A surface made of aromatic rings and alanines poses a problem of fit. The rings project, the alanines leave low ground beside them, and a partner has to cover both while accommodating the charged groups nearby. The TerB family tellurite resistance protein from Nocardia presented such a site, largely helical, to a minibinder of 94 residues.

Target sequence: MVFHSRLEQAPQWRQQLLAQRNELRGGSFRDATMGICALIAAADGAIDPAGRTRVAQLIGADTALQHFPTDELRNLFEDNCTRITLDPAFGRAYVMAQIAEATGNAVEARAAVQLGIMIGKVGGDLDAQKIAAVRDVCRALRLDPQEFGL

Starting binder sequence: HERTEEEEAELEEQQERLAELVRRLVRFDKRYGQLKLPPEEVEAIRRDFERHSDEELFDIAEEALDELERRPNAYTYHRVLTAYKILARELAAA

Here is the predicted structure of the unmutated complex.
């Protein structure tokens, strides 16, 4: 790895997320985050069990998602996973359209991407399929993947 | 085989058109996405659409989406969805 990744410099972006967490209240942020997590957990063809466990930990923590009921977050994540796996011809596109609704708030869009990358790194550095998923998400959100080290 | 700059711009434009179809179609998914057409009707739609070039099918899909918005029902929804699936498959192969 050329850099110790920007996510391995987690204090900076995690401190930014923690500082901004009281501003992360939008339904578009909630929907985008749960959609991105599902896309990354499914990037390798099936839902990654370690990714699912990490999403459950993220939902249970008093962090960037603290303003949303935990059962609501879990149901959104699992619905997105179901759409991606049982309707592969359209499910990914449906979830991407939900993610794109966060484009109107760059703070929320960046936070959602950062959280998804954290989920994707549960087993180490992102593999090629997870990187491709993050790049697609950045395109839908009109964000430059280079700002996330990708 | 290397794409030219013009070919890359065309592909990107097609991807944006496809994304816009999805954004508009998704609004109808809760009401019509679980309603089914008879399989023979779906096959008739697919057979008709597969006779067209990609550019023709984009025009047809966009017109079908306008019709869905005017007359939302299971048939108009599934016409757009069928066109989307064909176009998505073809762009993935490009």

Nothing here was measured: the structures were predicted, and every judgement of binding was drawn from them. Each variant was made from the incumbent, the best binder up to that point, and compared with it. Its changes were carried forward only if it became the new incumbent.

At the start, binder helices 1 and 4 converged on the target's Phe90. The first variant changed tyrosine 84 to leucine in helix 4, where the tyrosine had rested against that ring. Predicted binding was greatly improved, and the variant became the incumbent. Leu84 still met Phe90, while binder Val22 and Arg23 reached target Ala97 and binder Asp29 gained a hydrogen bond to target Tyr94. Binder Leu25 and Lys85 lost contact with target Phe90 and Ala89, respectively. The smaller side chain probably let helix 1 settle more favorably.

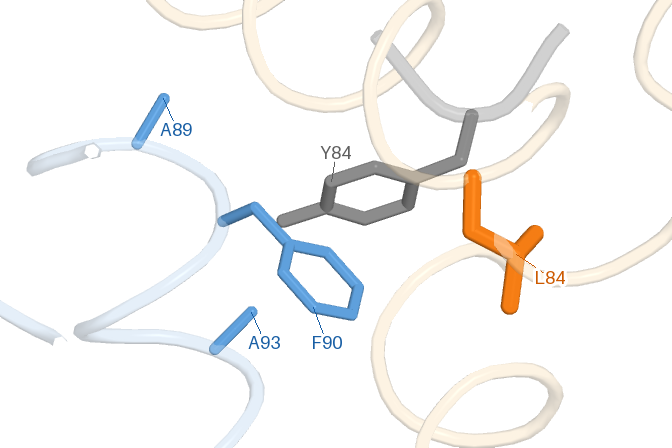
Tyrosine 84 to leucine, with the old side chain gray, the new one orange, and target Ala89, Phe90 and Ala93 blue. Dashes in these pictures mark polar contacts in a single prediction; the text follows the consensus of the predictions, so the two can differ.

Leucine 81 to glutamine altered another helix 4 residue lying against target Phe90. Predicted binding was essentially unchanged. Glutamine kept the contact and binder Leu25 returned to the ring, suggesting that position 81 did not require pure hydrocarbon.

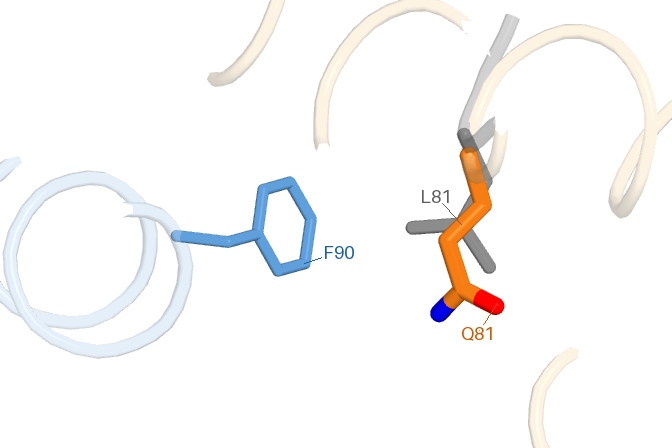
Leucine 81 to glutamine, beside target Phe90.

Glutamate 16 to glutamine, in helix 1, was paired with arginine 89 to tryptophan, in helix 4. The glutamate had no lasting contact, and the arginine only grazed target Ala89. This variant was a poorer predicted binder. Gln16 stayed clear of the target and Trp89 merely brushed the same alanine, so the contacts left the loss unexplained.

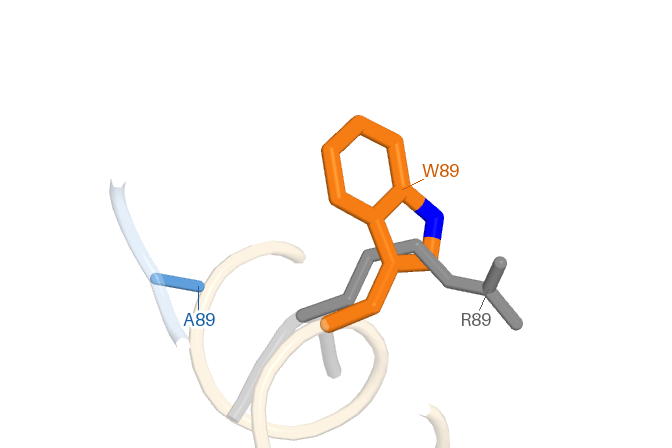
Arginine 89 to tryptophan, near target Ala89.

In helix 1, valine 22 to phenylalanine came with arginine 23 to leucine. Both original residues had touched target Ala97, and the valine also met Ala93. The variant scored far below the incumbent, and no reliable bound arrangement emerged. A ring may have been too bulky against the alanines, although the loss of arginine could also have mattered.

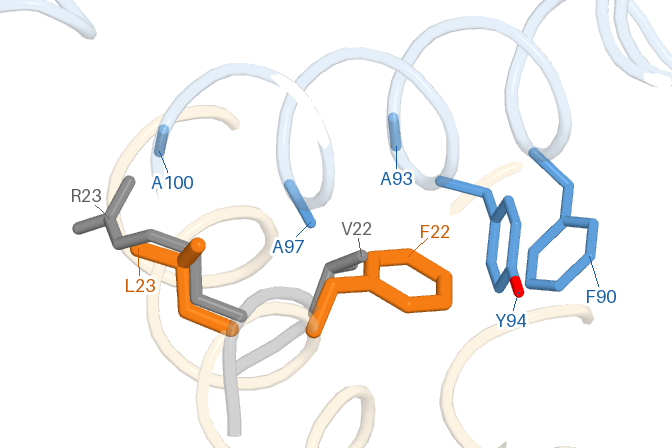
Valine 22 to phenylalanine and arginine 23 to leucine, with target Phe90, Ala93, Tyr94, Ala97 and Ala100.

Valine 22 to serine was combined with alanine 88 to isoleucine. The valine had covered target Ala93 and Ala97, and the alanine, in helix 4, target Ala89 and Phe90. By the model, binding became much less likely. The binder shifted, neither new residue held a contact, and its Leu84 left target Phe90. Lost nonpolar surface at 22, crowding at 88, or both could have displaced it.

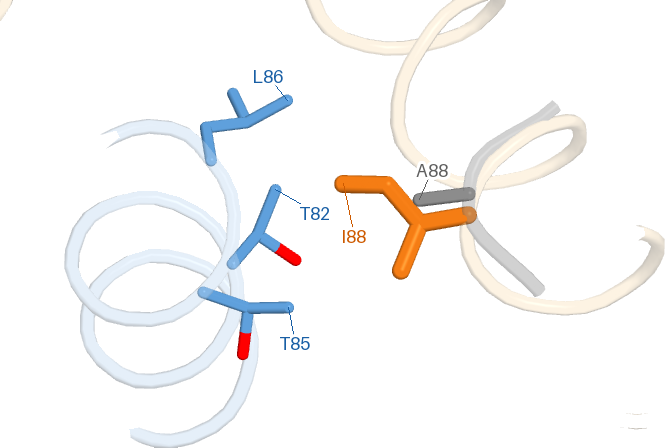
Alanine 88 to isoleucine, with the old binder laid onto the new pose near target Thr82, Thr85 and Leu86.

Glutamate 16 to glutamine, away from the interface, recurred alongside lysine 85 to asparagine in helix 4, where the lysine had lain against target Phe90. Predicted binding was sharply reduced. Gln16 again made no steady contact. Asn85 touched the ring and formed a hydrogen bond to target Asp87, but binder Leu84 lost its hold on Phe90. The new bond may have come at the expense of packing, though the two changes could not be separated.

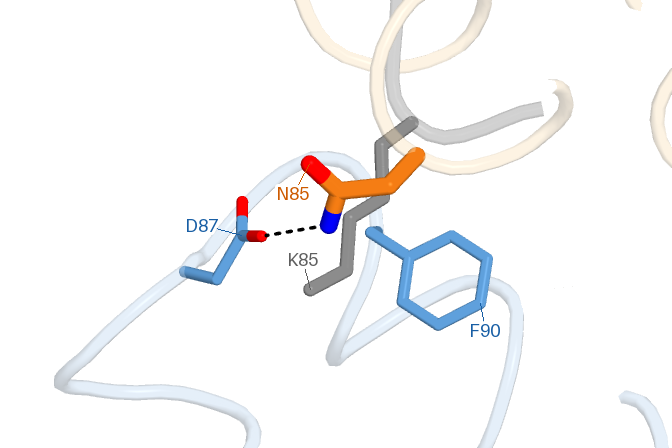
Lysine 85 to asparagine, with target Asp87 and Phe90.

Valine 22 to tryptophan and alanine 88 to tryptophan replaced the side chains facing target Ala93 and Ala97 on one side and Ala89 and Phe90 on the other. The result was far inferior by the score, and the binder could not be placed with confidence. Two indole rings probably needed more room than the interface offered.

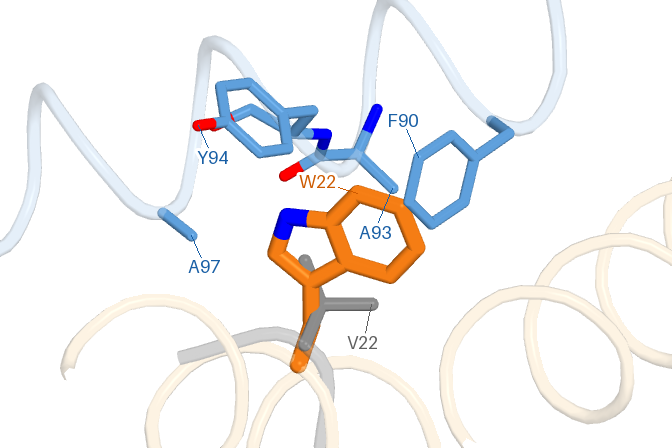
Valine 22 to tryptophan, laid onto the earlier design's pose beside target Phe90, Ala93, Tyr94 and Ala97.

Alanine 88 to leucine was then made alone, at the contact with target Ala89 and Phe90. It scored below the incumbent. Leucine kept both partners and added target Ala93, and binder Leu25 reached Phe90. However, binder Val22 lost target Ala97 and binder Leu84 lost Phe90, as though the larger residue had propped the surfaces apart.

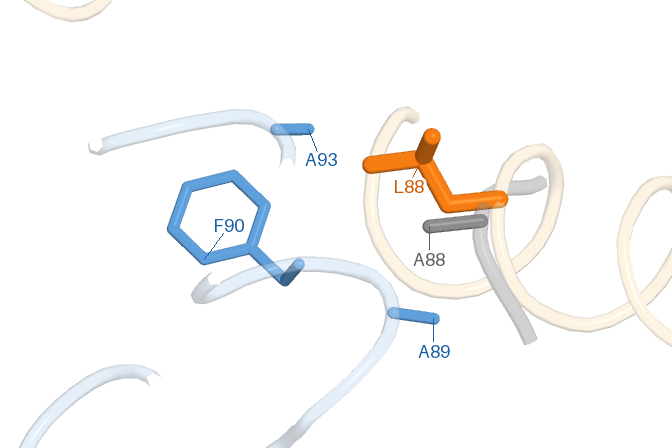
Alanine 88 to leucine, with target Ala89, Phe90 and Ala93.

Another single change, valine 22 to tyrosine, replaced the residue over target Ala93 and Ala97. This was a much poorer predicted binder, with no dependable bound structure. Here the loss belonged to position 22 alone, strengthening the inference that a rigid aromatic ring did not fit there.

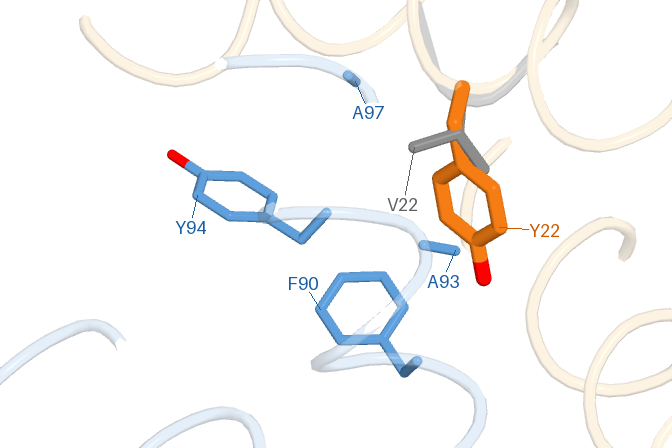
Valine 22 to tyrosine, with target Phe90, Ala93, Tyr94 and Ala97.

Alanine 88 to serine added a hydroxyl to the residue touching target Ala89 and Phe90. The variant scored about level with the incumbent. Serine preserved both contacts, which suggested that small size mattered more than strict nonpolarity at this position.

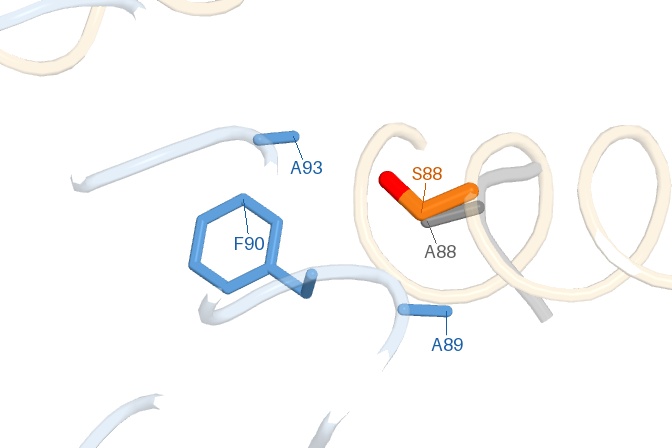
Alanine 88 to serine, with target Ala89, Phe90 and Ala93.

Valine 22 to methionine was accompanied by histidine 52 to tyrosine. The valine had sat on target Ala93 and Ala97, whereas the histidine, in a loop, had no stable partner on the target. The pair proved superior by the score and joined Leu84 in a new incumbent. Met22 lay against target Phe90, Ala93 and Tyr94, while Tyr52 remained out of contact. Binder Leu25 gained both target rings and binder Val26 reached target Gln98, although binder Leu81 drew back from Phe90. Flexible methionine may have adapted where rings could not, but neither change could be credited alone.

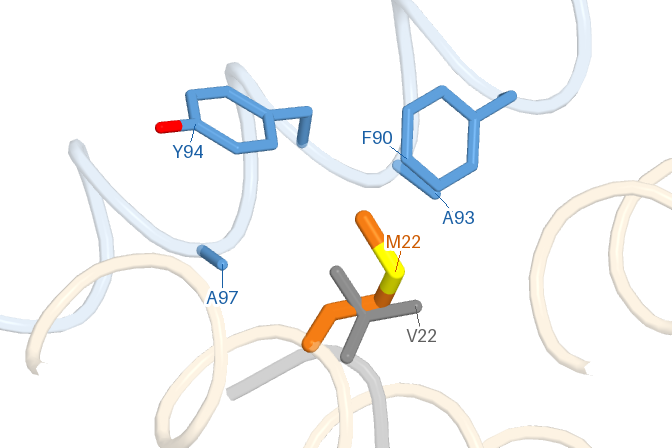
Valine 22 to methionine, with target Phe90, Ala93, Tyr94 and Ala97.

Leucine 25 to phenylalanine, in helix 1, was made together with lysine 85 to arginine. Both old residues had touched target Phe90, and the leucine also Tyr94. Predicted binding hardly moved. Those contacts survived, and Arg85 formed a salt bridge with target Asp87. Binder Lys30 gained a hydrogen bond to target Gln98 as Val26 lost touch with it, and binder Leu81 regained Phe90. The added polar pairings perhaps only repaid the cost of shedding water.

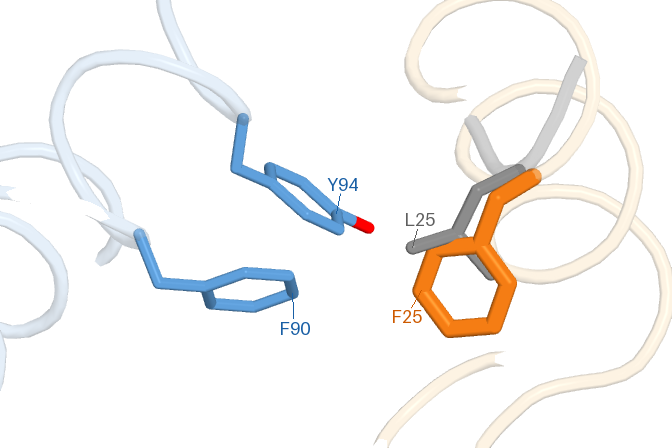
Leucine 25 to phenylalanine, with target Phe90 and Tyr94.

Methionine 22 to valine was coupled with proline 38 to aspartate. The methionine had spanned target Phe90, Ala93 and Tyr94, and the proline lay in a loop without steady contact. The variant was about as likely to bind, by the model. Valine met target Ala93, Tyr94 and Ala97, binder Leu81 returned to Phe90, and Asp38 stayed free. One packing arrangement seemed to substitute for the other.

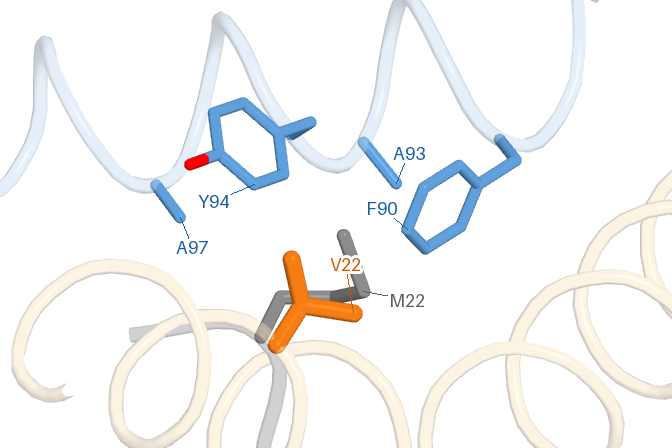
Methionine 22 to valine, with target Phe90, Ala93, Tyr94 and Ala97.

Lysine 85 to glutamate reversed the charge of a residue resting on target Phe90. Predicted binding stayed about the same. Glutamate maintained the ring contact despite lying near the like charge of target Asp87, so the methylene groups of this side chain probably counted for more than its tip.

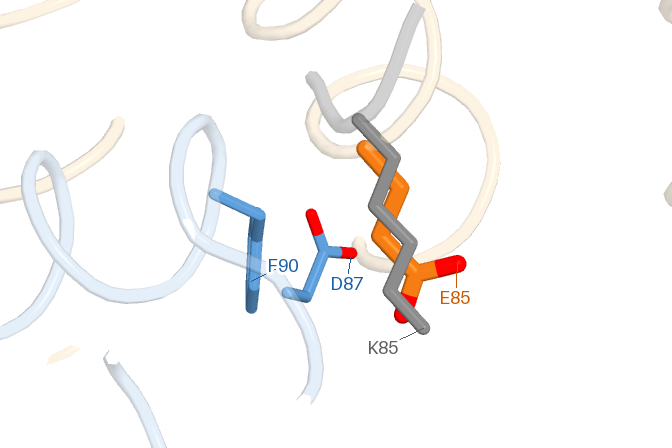
Lysine 85 to glutamate, with target Asp87 and Phe90.

Methionine 22 to valine was next made by itself, at the contact with target Phe90, Ala93 and Tyr94. The variant roughly matched the incumbent by the score. Valine again covered target Ala93, Tyr94 and Ala97, and binder Leu81 recovered Phe90. Methionine thus appeared dispensable once Tyr52 was present. That loop residue may have contributed to the earlier gain, though no contact showed how.

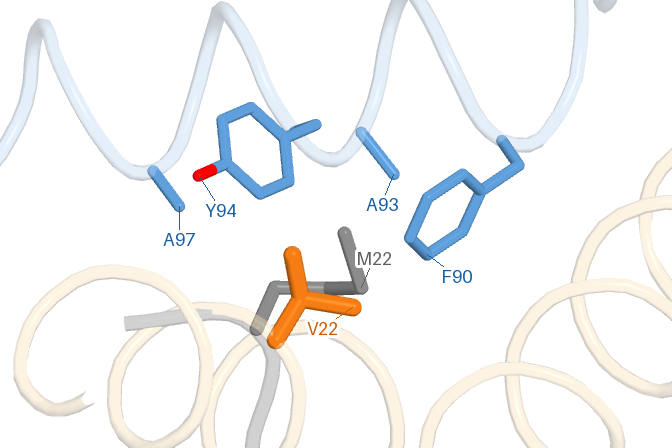
Methionine 22 to valine, facing target Phe90, Ala93, Tyr94 and Ala97.

Methionine 22 to glutamate and aspartate 29 to leucine moved a charge along helix 1. The methionine had fitted against target Phe90, Ala93 and Tyr94, and the aspartate had touched Tyr94 and formed a hydrogen bond with it. Predicted binding fell steeply, leaving no trustworthy model of the complex. Burying a carboxylate and removing a hydrogen bond were both plausible causes.

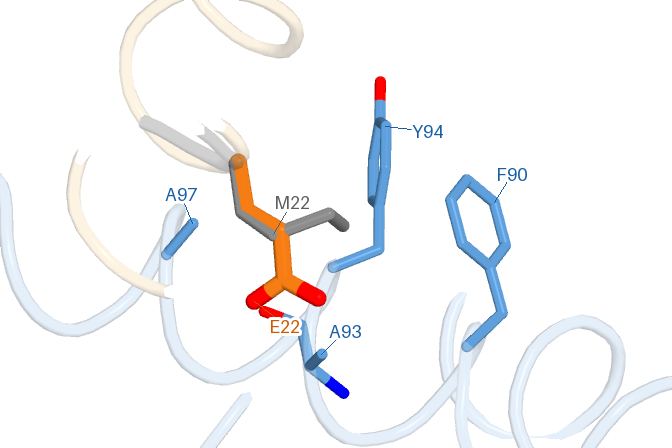
Methionine 22 to glutamate, laid onto the earlier design's pose beside target Phe90, Ala93, Tyr94 and Ala97.

Valine 26 to leucine, in helix 1, came with leucine 81 to phenylalanine. The valine had contacted target Tyr94 and Gln98, while the leucine only skimmed Phe90. This variant scored far below the incumbent. Leu26 met target Tyr94 and Ala97, Phe81 met Phe90, and binder Arg89 formed a salt bridge with target Asp87. Yet binder Leu25 lost both target rings and Leu84 lost Phe90, suggesting that added bulk at one or both positions displaced neighboring side chains.

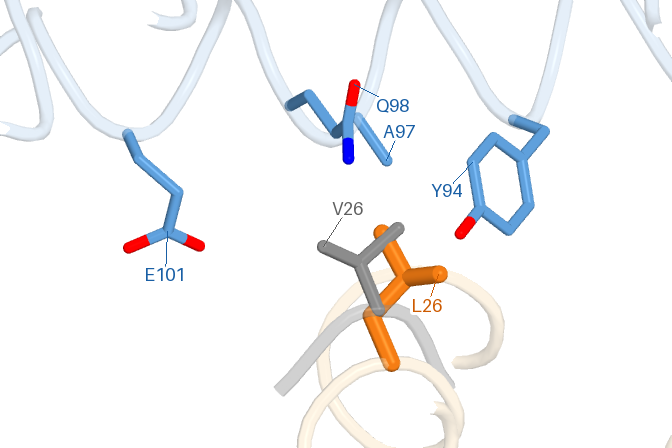
Valine 26 to leucine, with target Tyr94, Ala97, Gln98 and Glu101.

Glutamine 34 to alanine shortened a loop residue that had grazed target Arg83, while lysine 85 to leucine replaced a partner of target Phe90. The variant was a comparable predicted binder. Ala34 made no lasting contact, Leu85 stayed on the ring, and binder Arg89 paired with target Asp87. Leucine apparently supplied much the same nonpolar surface as the stem of lysine.

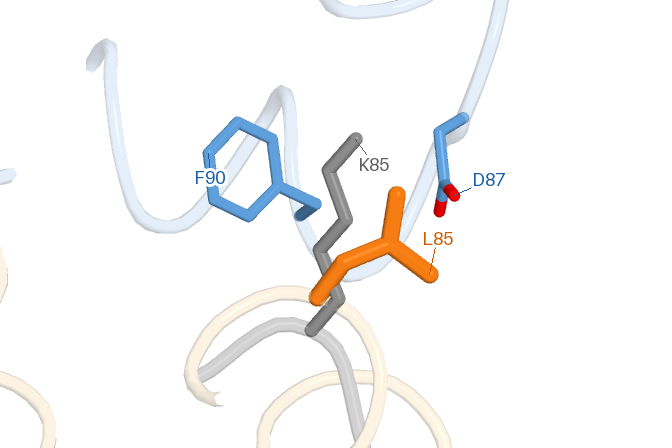
Lysine 85 to leucine, with target Asp87 and Phe90.

The best design overall carried tyrosine 84 to leucine, valine 22 to methionine and histidine 52 to tyrosine. It was a far better predicted binder than the starting design, and its interface was modelled with confidence.

Final binder sequence: HERTEEEEAELEEQQERLAELMRRLVRFDKRYGQLKLPPEEVEAIRRDFERYSDEELFDIAEEALDELERRPNAYTYHRVLTALKILARELAAA

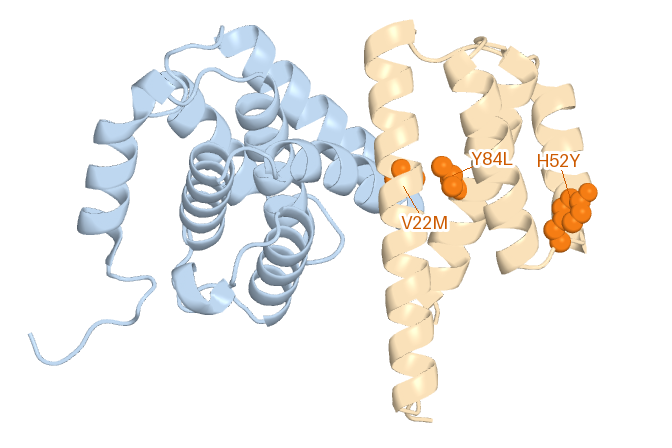
The final complex, with the target pale blue, the binder pale orange, and side chains that differ from the start as orange spheres.

The predictions favored close packing by modest side chains around the target's Phe90 and Tyr94 and their neighboring alanines. Binder positions 22, 25 and 26 supplied it from helix 1, and 84, 85 and 88 from helix 4. At the margin, binder Arg23 touched target Ala97, binder Asp29 formed a hydrogen bond to target Tyr94, and binder Lys30 made salt bridges with target Asp31 and Glu101.

Within the binder, the clearest computed preferences were for leucine over tyrosine at 84, valine or methionine at 22, and alanine or serine at 88. Position 25 accepted leucine or phenylalanine, 81 accepted glutamine, and 85 accepted lysine, arginine, glutamate or leucine. The model disfavored an aromatic ring at 22 and bulk at 88. On the weaker evidence of paired changes, it also disfavored serine or glutamate at 22, leucine at 29, asparagine at 85, and enlargement of 26 and 81 together. Extra polar bonds to target Asp87 never accompanied a predicted gain, and every variant seen to part binder Leu84 from target Phe90 scored below its incumbent.